Refining a minibinder against a ferritin/DPS domain protein

A tryptophan lay near the start of a long loop on the target, a ferritin/DPS domain-containing protein. This loop, with its proline, phenylalanines and acidic side chains, formed the binding site together with the adjoining helices. All structures and binding outcomes here were computed, not measured.

Target sequence: MIPTKPKSSSKSSTDTLQSLTGNLTLLYIKAKNYHWNTTGPNFYGDHHTFDGIQDGALDWIDTVGERIRALQQGICACAAAYLEDAWFPEGDFELDAEGMKADMVKTLDCISAHIMDMIKSGEFDEVTSNILQDLCAFIDKQNYFVRSSL

Starting binder, 93 residues: RRTLEQRGRVTDPHELFALIKSALKRFRPEPLSGHVALARHRLQRELDRELRRRGLDRARVSLEVDGLRITVSARRVEPDTVEVTVRLEDLSQ

In silico complex, binder last:
């Protein structure tokens, strides 16, 4: 009998990856909200900055979700669970461009801190940890773009 | 009637959201319904709107959802700091 593949993640760590997929989905939605609603003299740059976050978040949702499946775990694509597990508030489409960017900086800081805590926890296998590191680098780079446009 | 009150000082909408989330988790540790999770987001946004966009020193927002009354009240204690009280009340008996 072929032995079962050792699992590198507990149910708790898989639930944490699930929460991450949800929060990346909420980031995607916030970025799309601001992409649509930003106005003002820097519209072109701001519109594309939010578009870049939106598009990158969409790709990372897929990467993390497929990692959960590669670990032979189920994944819930469940809007209610995403809202329950939210780390940050929804976007406010009534903000001006400066307010939207300031909120995005705080949002990306929050996500980066959660990912760093996940990396430091030691709960994940090396392949999952590498994905988390690359994701954290993406988040921090987007945050640099947003901060630089304030 | 079962109640909980949680107080904290916050300086931005992220801290307000975290305070409301913490209070709800303490009051109902089981997973939230989507209605309650959405109400949490709405309360945070409405309170922040009252305080920041209208320049008020005090605000109060209340919602009833799934047999739960959630009341968030705030007063400004420093130019950049608001003292927030989250009150939860189980109406289902």
């Amino acid at each position: 009998m072929i032995p079962t593949k050792p699992k590198s993640s507990s149910k708790s760590s898989t639930d944490t990856l699930q929460s991450l997929t949800g929060n990346l989905t909420l980031l995607y939605i916030k970025a799309k909200n601001y992409h649509w609603n930003t106005t003002g003299p820097n519209f072109y740059g701001d519109h594309h900055t939010f578009d870049g976050i939106q598009d990158g978040a969409l790709d990372w949702i897929d990467t993390v979700g497929e990692r959960i499946r590669a670990l032979q775990q189920g994944i819930c694509a469940c809007a209610a669970a995403y809202l329950e597990d939210a780390w940050f508030p929804e976007g406010d489409f009534e903000l001006d461009a400066e307010g939207m960017k300031a909120d995005m900086v705080k949002t990306l800081d929050c996500i980066s801190a959660h990912i760093m805590d996940m990396i430091k926890s030691g709960e994940f296998d090396e392949v999952t940890s590498n994905i988390l590191q690359d994701l954290c680098a993406f988040i921090d780079k987007q945050n640099y773009f947003v901060r630089s446009s304030l | 009637r079962r109640t909980l009150e949680q107080r904290g000082r916050v300086t931005d909408p992220h801290e307000l959201f975290a305070l409301i989330k913490s209070a709800l988790k303490r009051f109902r540790p089981e997973p939230l319904s989507g209605h309650v999770a959405l109400a949490r987001h709405r309360l945070q946004r409405e309170l922040d709107r009252e305080l920041r966009r209208r320049g008020l020193d005090r605000a109060r927002v209340s919602l009833e959802v799934d047999g739960l009354r959630i009341t968030v009240s705030a007063r400004r204690v420093e130019p950049d700091t608001v003292e927030v009280t989250v009150r939860l009340e189980d109406l289902s008996q």

The binder's first helix laid Phe17 across target residues Ala86, Trp87, Phe88 and Pro89, while its second helix ran along the loop. Each trial made replacements in the incumbent, the best design so far, and was compared with it. Replaced residues always belong to the binder.

The first trial made His41→Gln in the second helix, where the histidine rested against target Glu90. This form was predicted to grip about as tightly, so the starting design stayed. Glutamine hydrogen-bonded to the Glu90 backbone, apparently an even exchange.

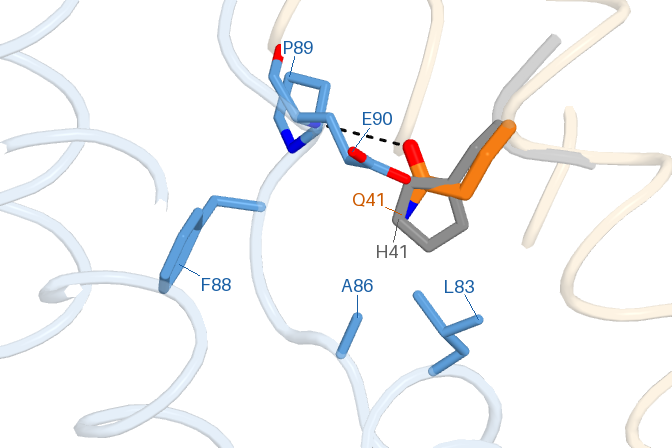
His41→Gln near target Phe88, Pro89 and Glu90, with the old side chain gray, the new one orange and target residues blue. Each close-up shows one of several predicted models, with close polar atoms joined by dashes; a bond that most other predictions lack is treated as absent in the text.

Next, His41→Gln was paired with Arg45→Leu, removing a second-helix arginine that formed a salt bridge with target Asp92 and touched Phe93. Predicted affinity was essentially unaltered, and the incumbent stood. Leucine lay against Asp92, and binder Arg49 took over the salt bridge, perhaps offsetting the loss.

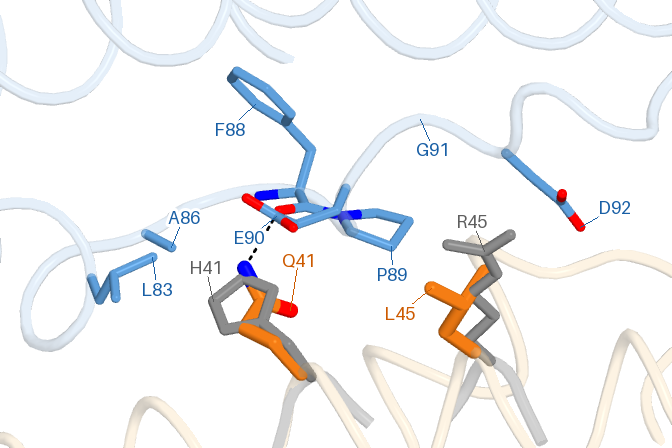
His41→Gln and Arg45→Leu beside target Glu90, Gly91 and Asp92.

Arg49→Asn, a turn further along, replaced a salt-bridge partner of target Glu94. The variant was modelled to bind about as strongly and was not kept. Asparagine made no lasting contact, but binder Arg53 already paired with Glu94 and may have sufficed.

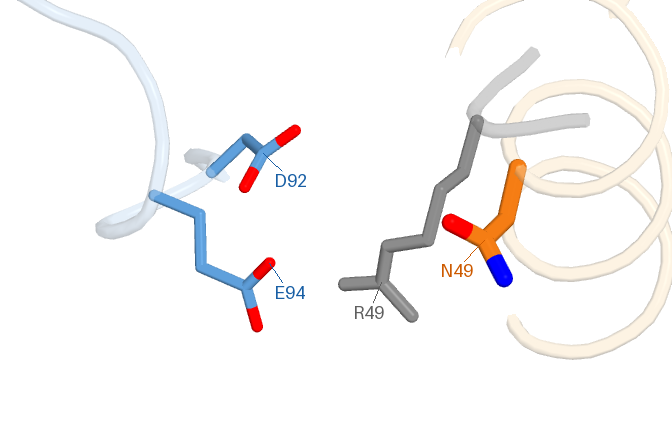
Arg49→Asn near target Asp92 and Glu94.

The following trial combined Leu38→Ala, at a second-helix position without stable target contact, with Arg45→Leu, again removing that bridge to Asp92. The binder was predicted to bind more tightly and became the incumbent. Ala38 grazed target Leu83, Leu45 met Asp92, and Arg49 now engaged both Asp92 and Glu94. Neither replacement was tested alone, so the credit belonged to the pair.

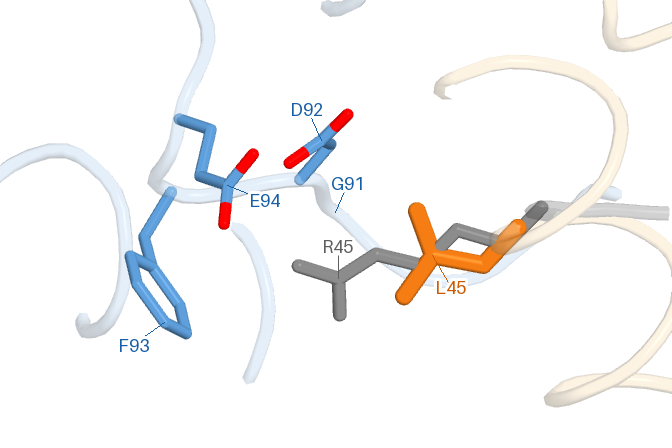
Arg45→Leu beside target Gly91 through Glu94.

Asp12→Tyr and Arg49→Val came next. Asp12, in the loop before the first helix, formed a salt bridge with target Lys106, while Arg49 bridged Asp92 and Glu94. This form was predicted to grip far less tightly and was dropped. It could not be placed reliably on the target, though losing charge pairs at both ends of the interface was a plausible cause.

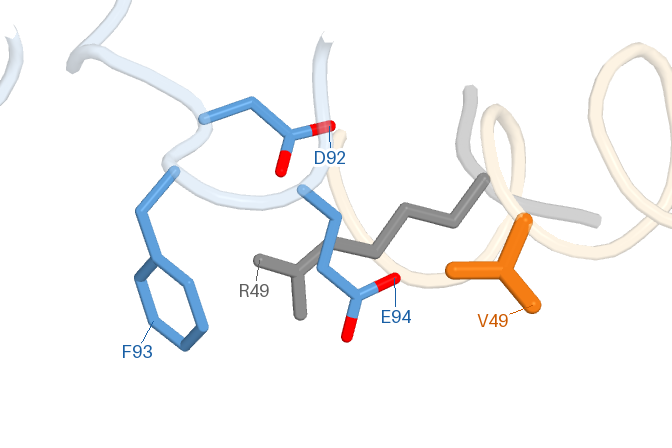
Arg49→Val near target Asp92, Phe93 and Glu94, with the variant laid onto the earlier design's pose.

Leu32→His altered the loop between the helices, where leucine hydrogen-bonded to target Glu84 through its backbone. Predicted affinity improved, and the replacement was carried forward. Histidine kept that bond and added one from its side chain, while binder Arg40 gained a salt bridge to Glu84. A polar ring probably suited this carboxylate better than a hydrocarbon.

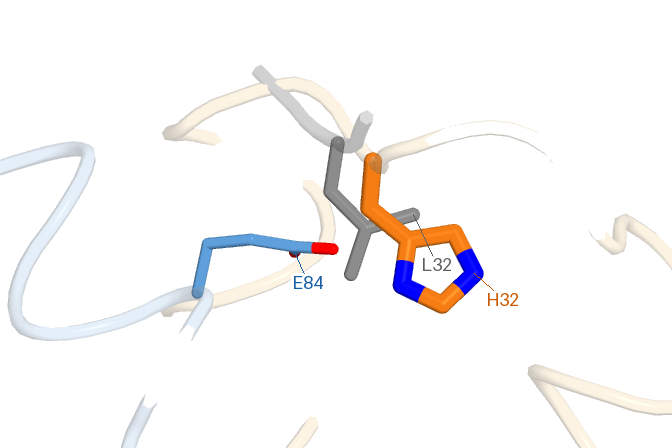
Leu32→His beside target Glu84.

Asp12→Ser and Leu45→Lys replaced the partner of target Lys106 and the leucine resting on Asp92. The variant was modelled to bind far more weakly and was discarded. Serine only brushed Lys106, and lysine, despite its complementary charge, did not settle on Asp92. Either loss could have been responsible.

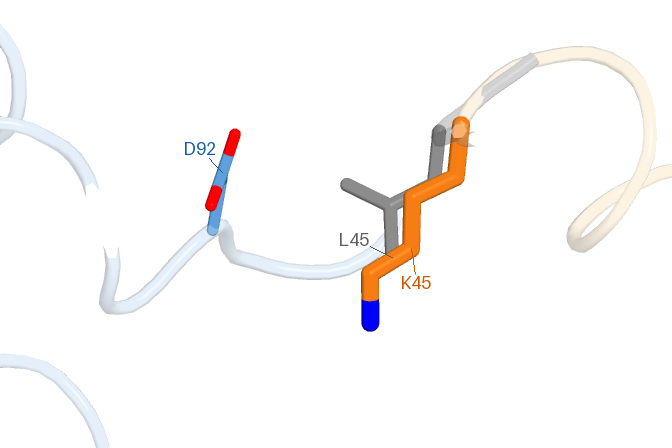
Leu45→Lys near target Asp92.

Ala37→Gly, Arg49→Gln and Arg52→Lys all fell in the second helix. Ala37 sat against target Leu83 and Glu84, Arg49 bridged Asp92 and Glu94, and Arg52 bridged Asp92 while touching Leu95. With these in place, predicted binding was much looser, and the incumbent remained. Gly37 and Lys52 kept only glancing contacts, Gln49 kept none, and Arg40 lost its bridge to Glu84. Glycine may also have destabilized the helix.

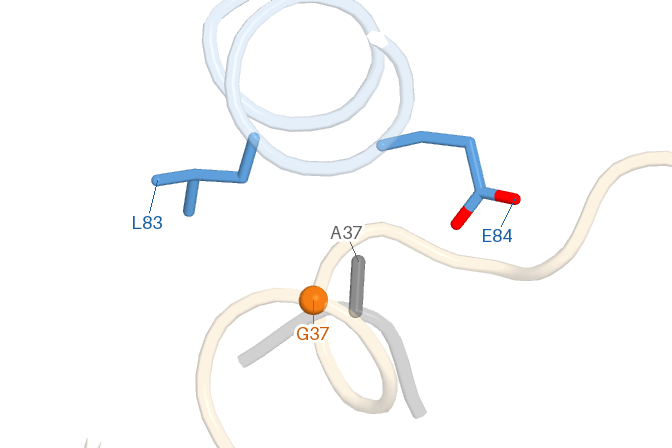
Ala37→Gly beside target Leu83 and Glu84.

Pro31→Phe changed a connecting-loop residue that just reached target Glu84. This form was predicted to grip less tightly and was set aside. Phenylalanine found no stable partner, and both His32 and Arg40 lost bonds to Glu84. The rigid proline had probably helped position those residues.

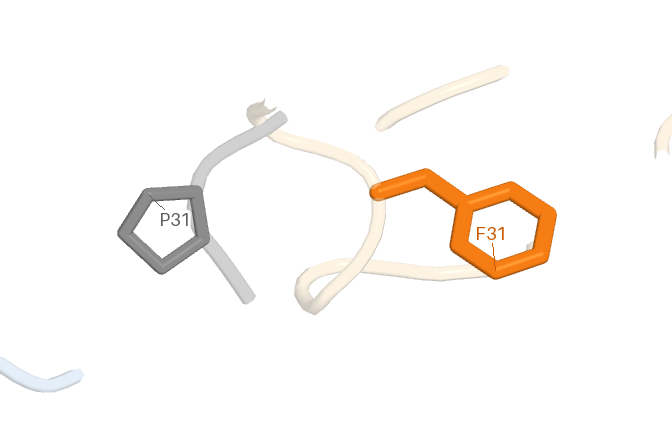
Pro31→Phe, with the old binder laid onto the new pose and no target residue close enough to draw.

His14→Arg replaced a first-helix residue nestled among target Pro89, Lys106 and Thr107 and hydrogen-bonded to Asp103. Predicted affinity was severely compromised, and histidine was retained. No trustworthy binding arrangement emerged, but a long, positive side chain may have fitted poorly beside Lys106.

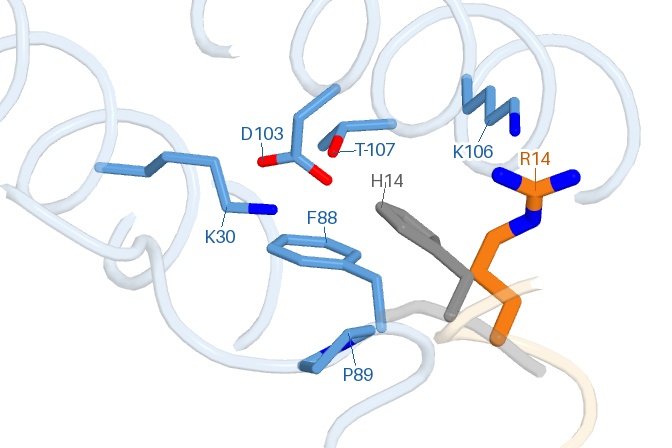
His14→Arg among target Pro89, Asp103, Lys106 and Thr107.

His41→Gln returned alongside Gln44→Val, also in the second helix. His41 now lay against target Pro89 and Glu90, while Gln44 skimmed Pro89. The variant was modelled to bind more strongly and became the incumbent. Gln41 hydrogen-bonded to the backbones of Phe88 and Glu90, and Val44 still only skimmed Pro89, while the Arg40 bridge to Glu84 disappeared. Since His41→Gln alone had been neutral, its value perhaps depended on valine or on the intervening replacements.

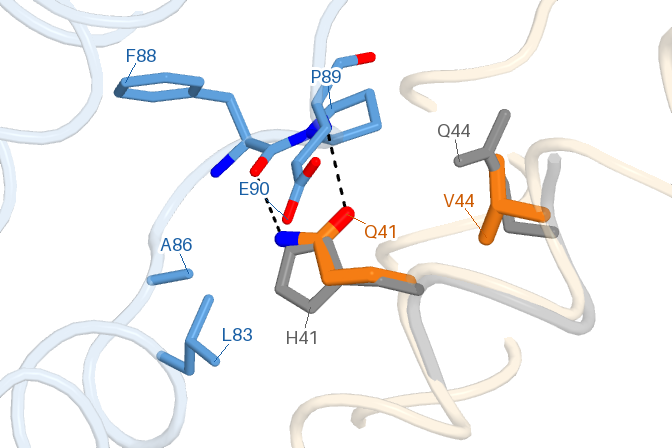
His41→Gln and Gln44→Val beside target Phe88, Pro89 and Glu90.

Asp12→Asn, Arg49→Val and Arg52→Ile removed the charges paired with target Lys106, Asp92 and Glu94. The resulting binder was predicted to bind far more loosely and was dropped. Asparagine touched Lys106 without a salt bridge, and neither hydrophobic residue held on to the target. Binder Arg53 picked up Asp92, apparently too little to compensate.

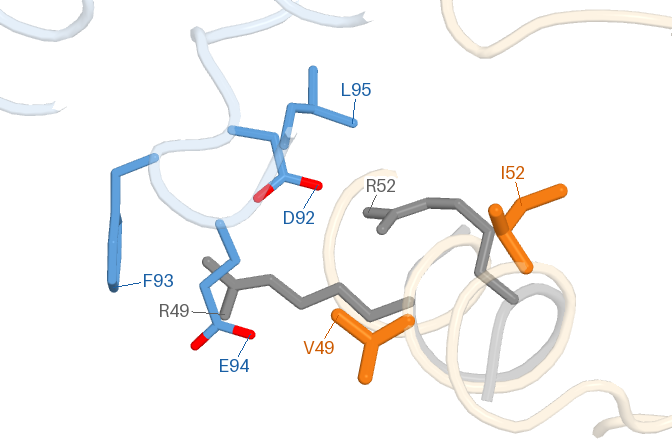
Arg49→Val and Arg52→Ile near target Asp92 through Leu95.

Gln41→Ser and Arg52→His replaced the glutamine bonded to the target loop's backbone and the arginine contacting Asp92 and Leu95. This form was predicted to grip much less tightly, leaving the incumbent in place. Serine kept the Glu90 bond but lost Phe88 and Pro89, and histidine made no lasting contact. Both were probably too short.

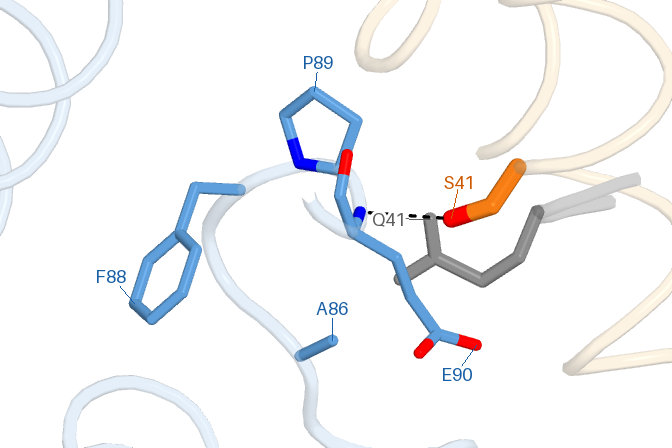
Gln41→Ser beside target Phe88, Pro89 and Glu90.

Another trial combined Ala18→Asp in the first helix with Arg40→Gln and Asp48→Ser in the second. Ala18 had no stable contact, Arg40 hydrogen-bonded to the backbones of target Leu83 and Glu84, and Asp48 sat near the like-charged Asp92. Predicted affinity improved, and all three were kept. Asp18 grazed Trp87, Gln40 and Ser48 held no target residue, and binder Gly34 gained a backbone hydrogen bond to Glu84. Relief of repulsion may have helped, though no variant isolated it.

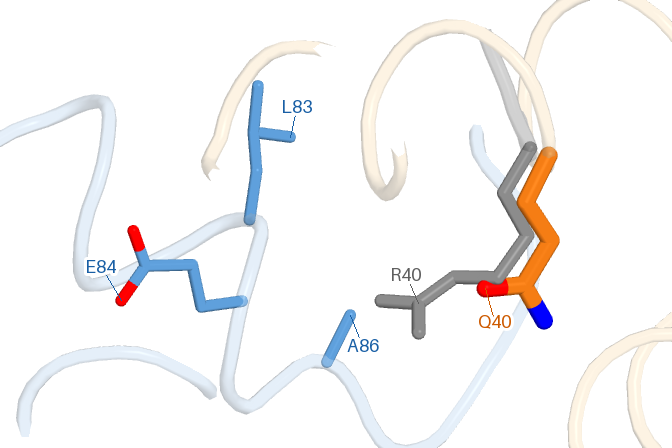
Arg40→Gln near target Leu83, Glu84 and Ala86.

Gly34→Leu and Arg52→Ile changed that glycine, early in the second helix, and the arginine contacting Asp92 and Leu95. The variant was modelled to bind less strongly and was not kept. Leu34 preserved the backbone bond and added contact with target Ala80, Leu83 and Glu84, while Ile52 lost touch with the target. The missing salt bridge may have outweighed the extra packing.

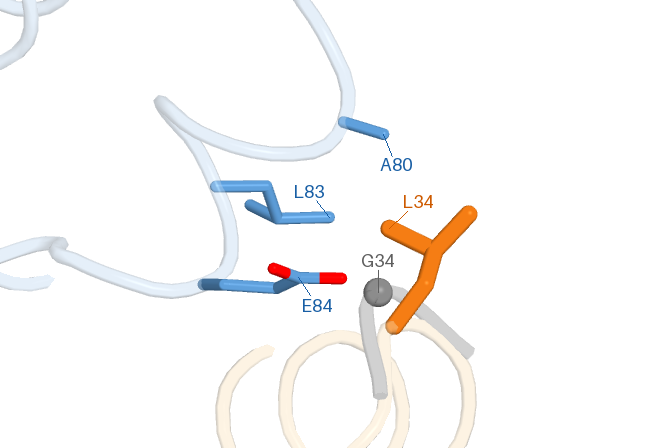
Gly34→Leu beside target Ala80, Leu83 and Glu84.

Asp12→Tyr was then paired with Ser33→Gln, replacing the partner of target Lys106 and a connecting-loop serine that brushed Glu84. With both in place, the binder was predicted to bind more loosely, and the incumbent stayed. Gln33 and His32 gained backbone bonds to Glu84, but tyrosine touched Lys106 without a salt bridge, and His14 lost its bond to Asp103. Those losses probably dominated.

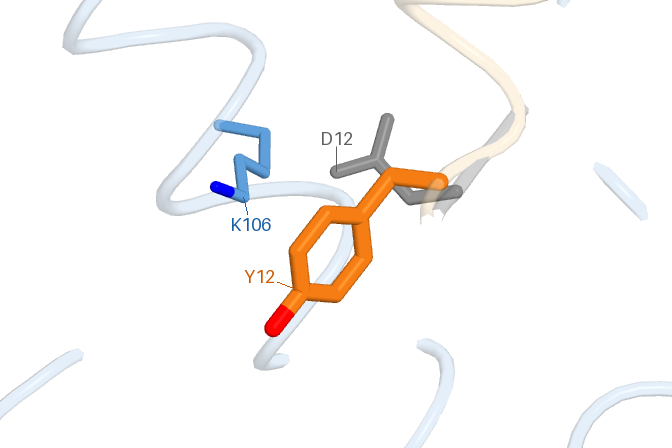
Asp12→Tyr beside target Lys106.

The best design overall carried Ala18→Asp, Leu32→His, Leu38→Ala, Arg40→Gln, His41→Gln, Gln44→Val, Arg45→Leu and Asp48→Ser. It was predicted to bind far better than the starting design, with a confidently modelled interface.

Final binder: RRTLEQRGRVTDPHELFDLIKSALKRFRPEPHSGHVAAAQQRLVLELSRELRRRGLDRARVSLEVDGLRITVSARRVEPDTVEVTVRLEDLSQ

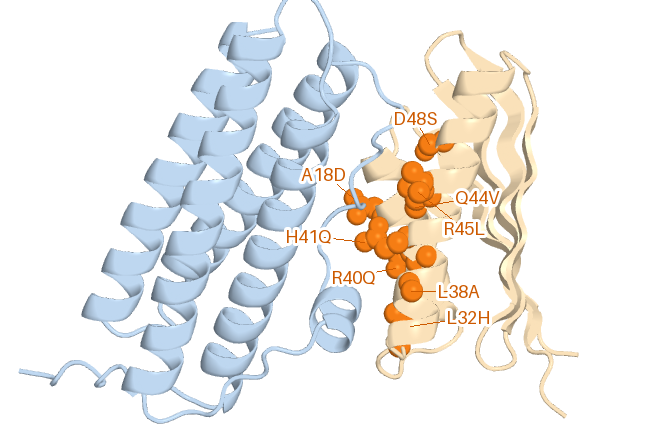
The final complex, with the target pale blue, the binder pale orange and side chains differing from the start as orange spheres.

The predictions favored a binder that held both ends of the site. At one end, histidine at binder position 14 fitted among target Pro89, Asp103, Lys106 and Thr107, and aspartate at 12 paired with Lys106. At the other, arginines at 49, 52 and 53 met target Asp92 and Glu94. Every variant lacking Asp12 or Arg52 fared worse, although each carried other replacements, while Arg49 was dispensable in the starting design.

Between these ends, the favored design kept aromatic Phe17 over the Trp87 stretch and Lys21 bonded to the Ala86 backbone, neither of them varied. It placed small Ala37 against Leu83, a glutamine at 41 long enough to reach the backbones of Phe88 and Glu90, and Leu45 against Asp92. Near Glu84, the predictions favored Pro31 and polar His32, although the main hydrogen bond there ultimately came from the Gly34 backbone. They argued against arginine at 14 and phenylalanine at 31 and, less directly, against an acid at 48 or giving up the salt bridges at 12 and 52.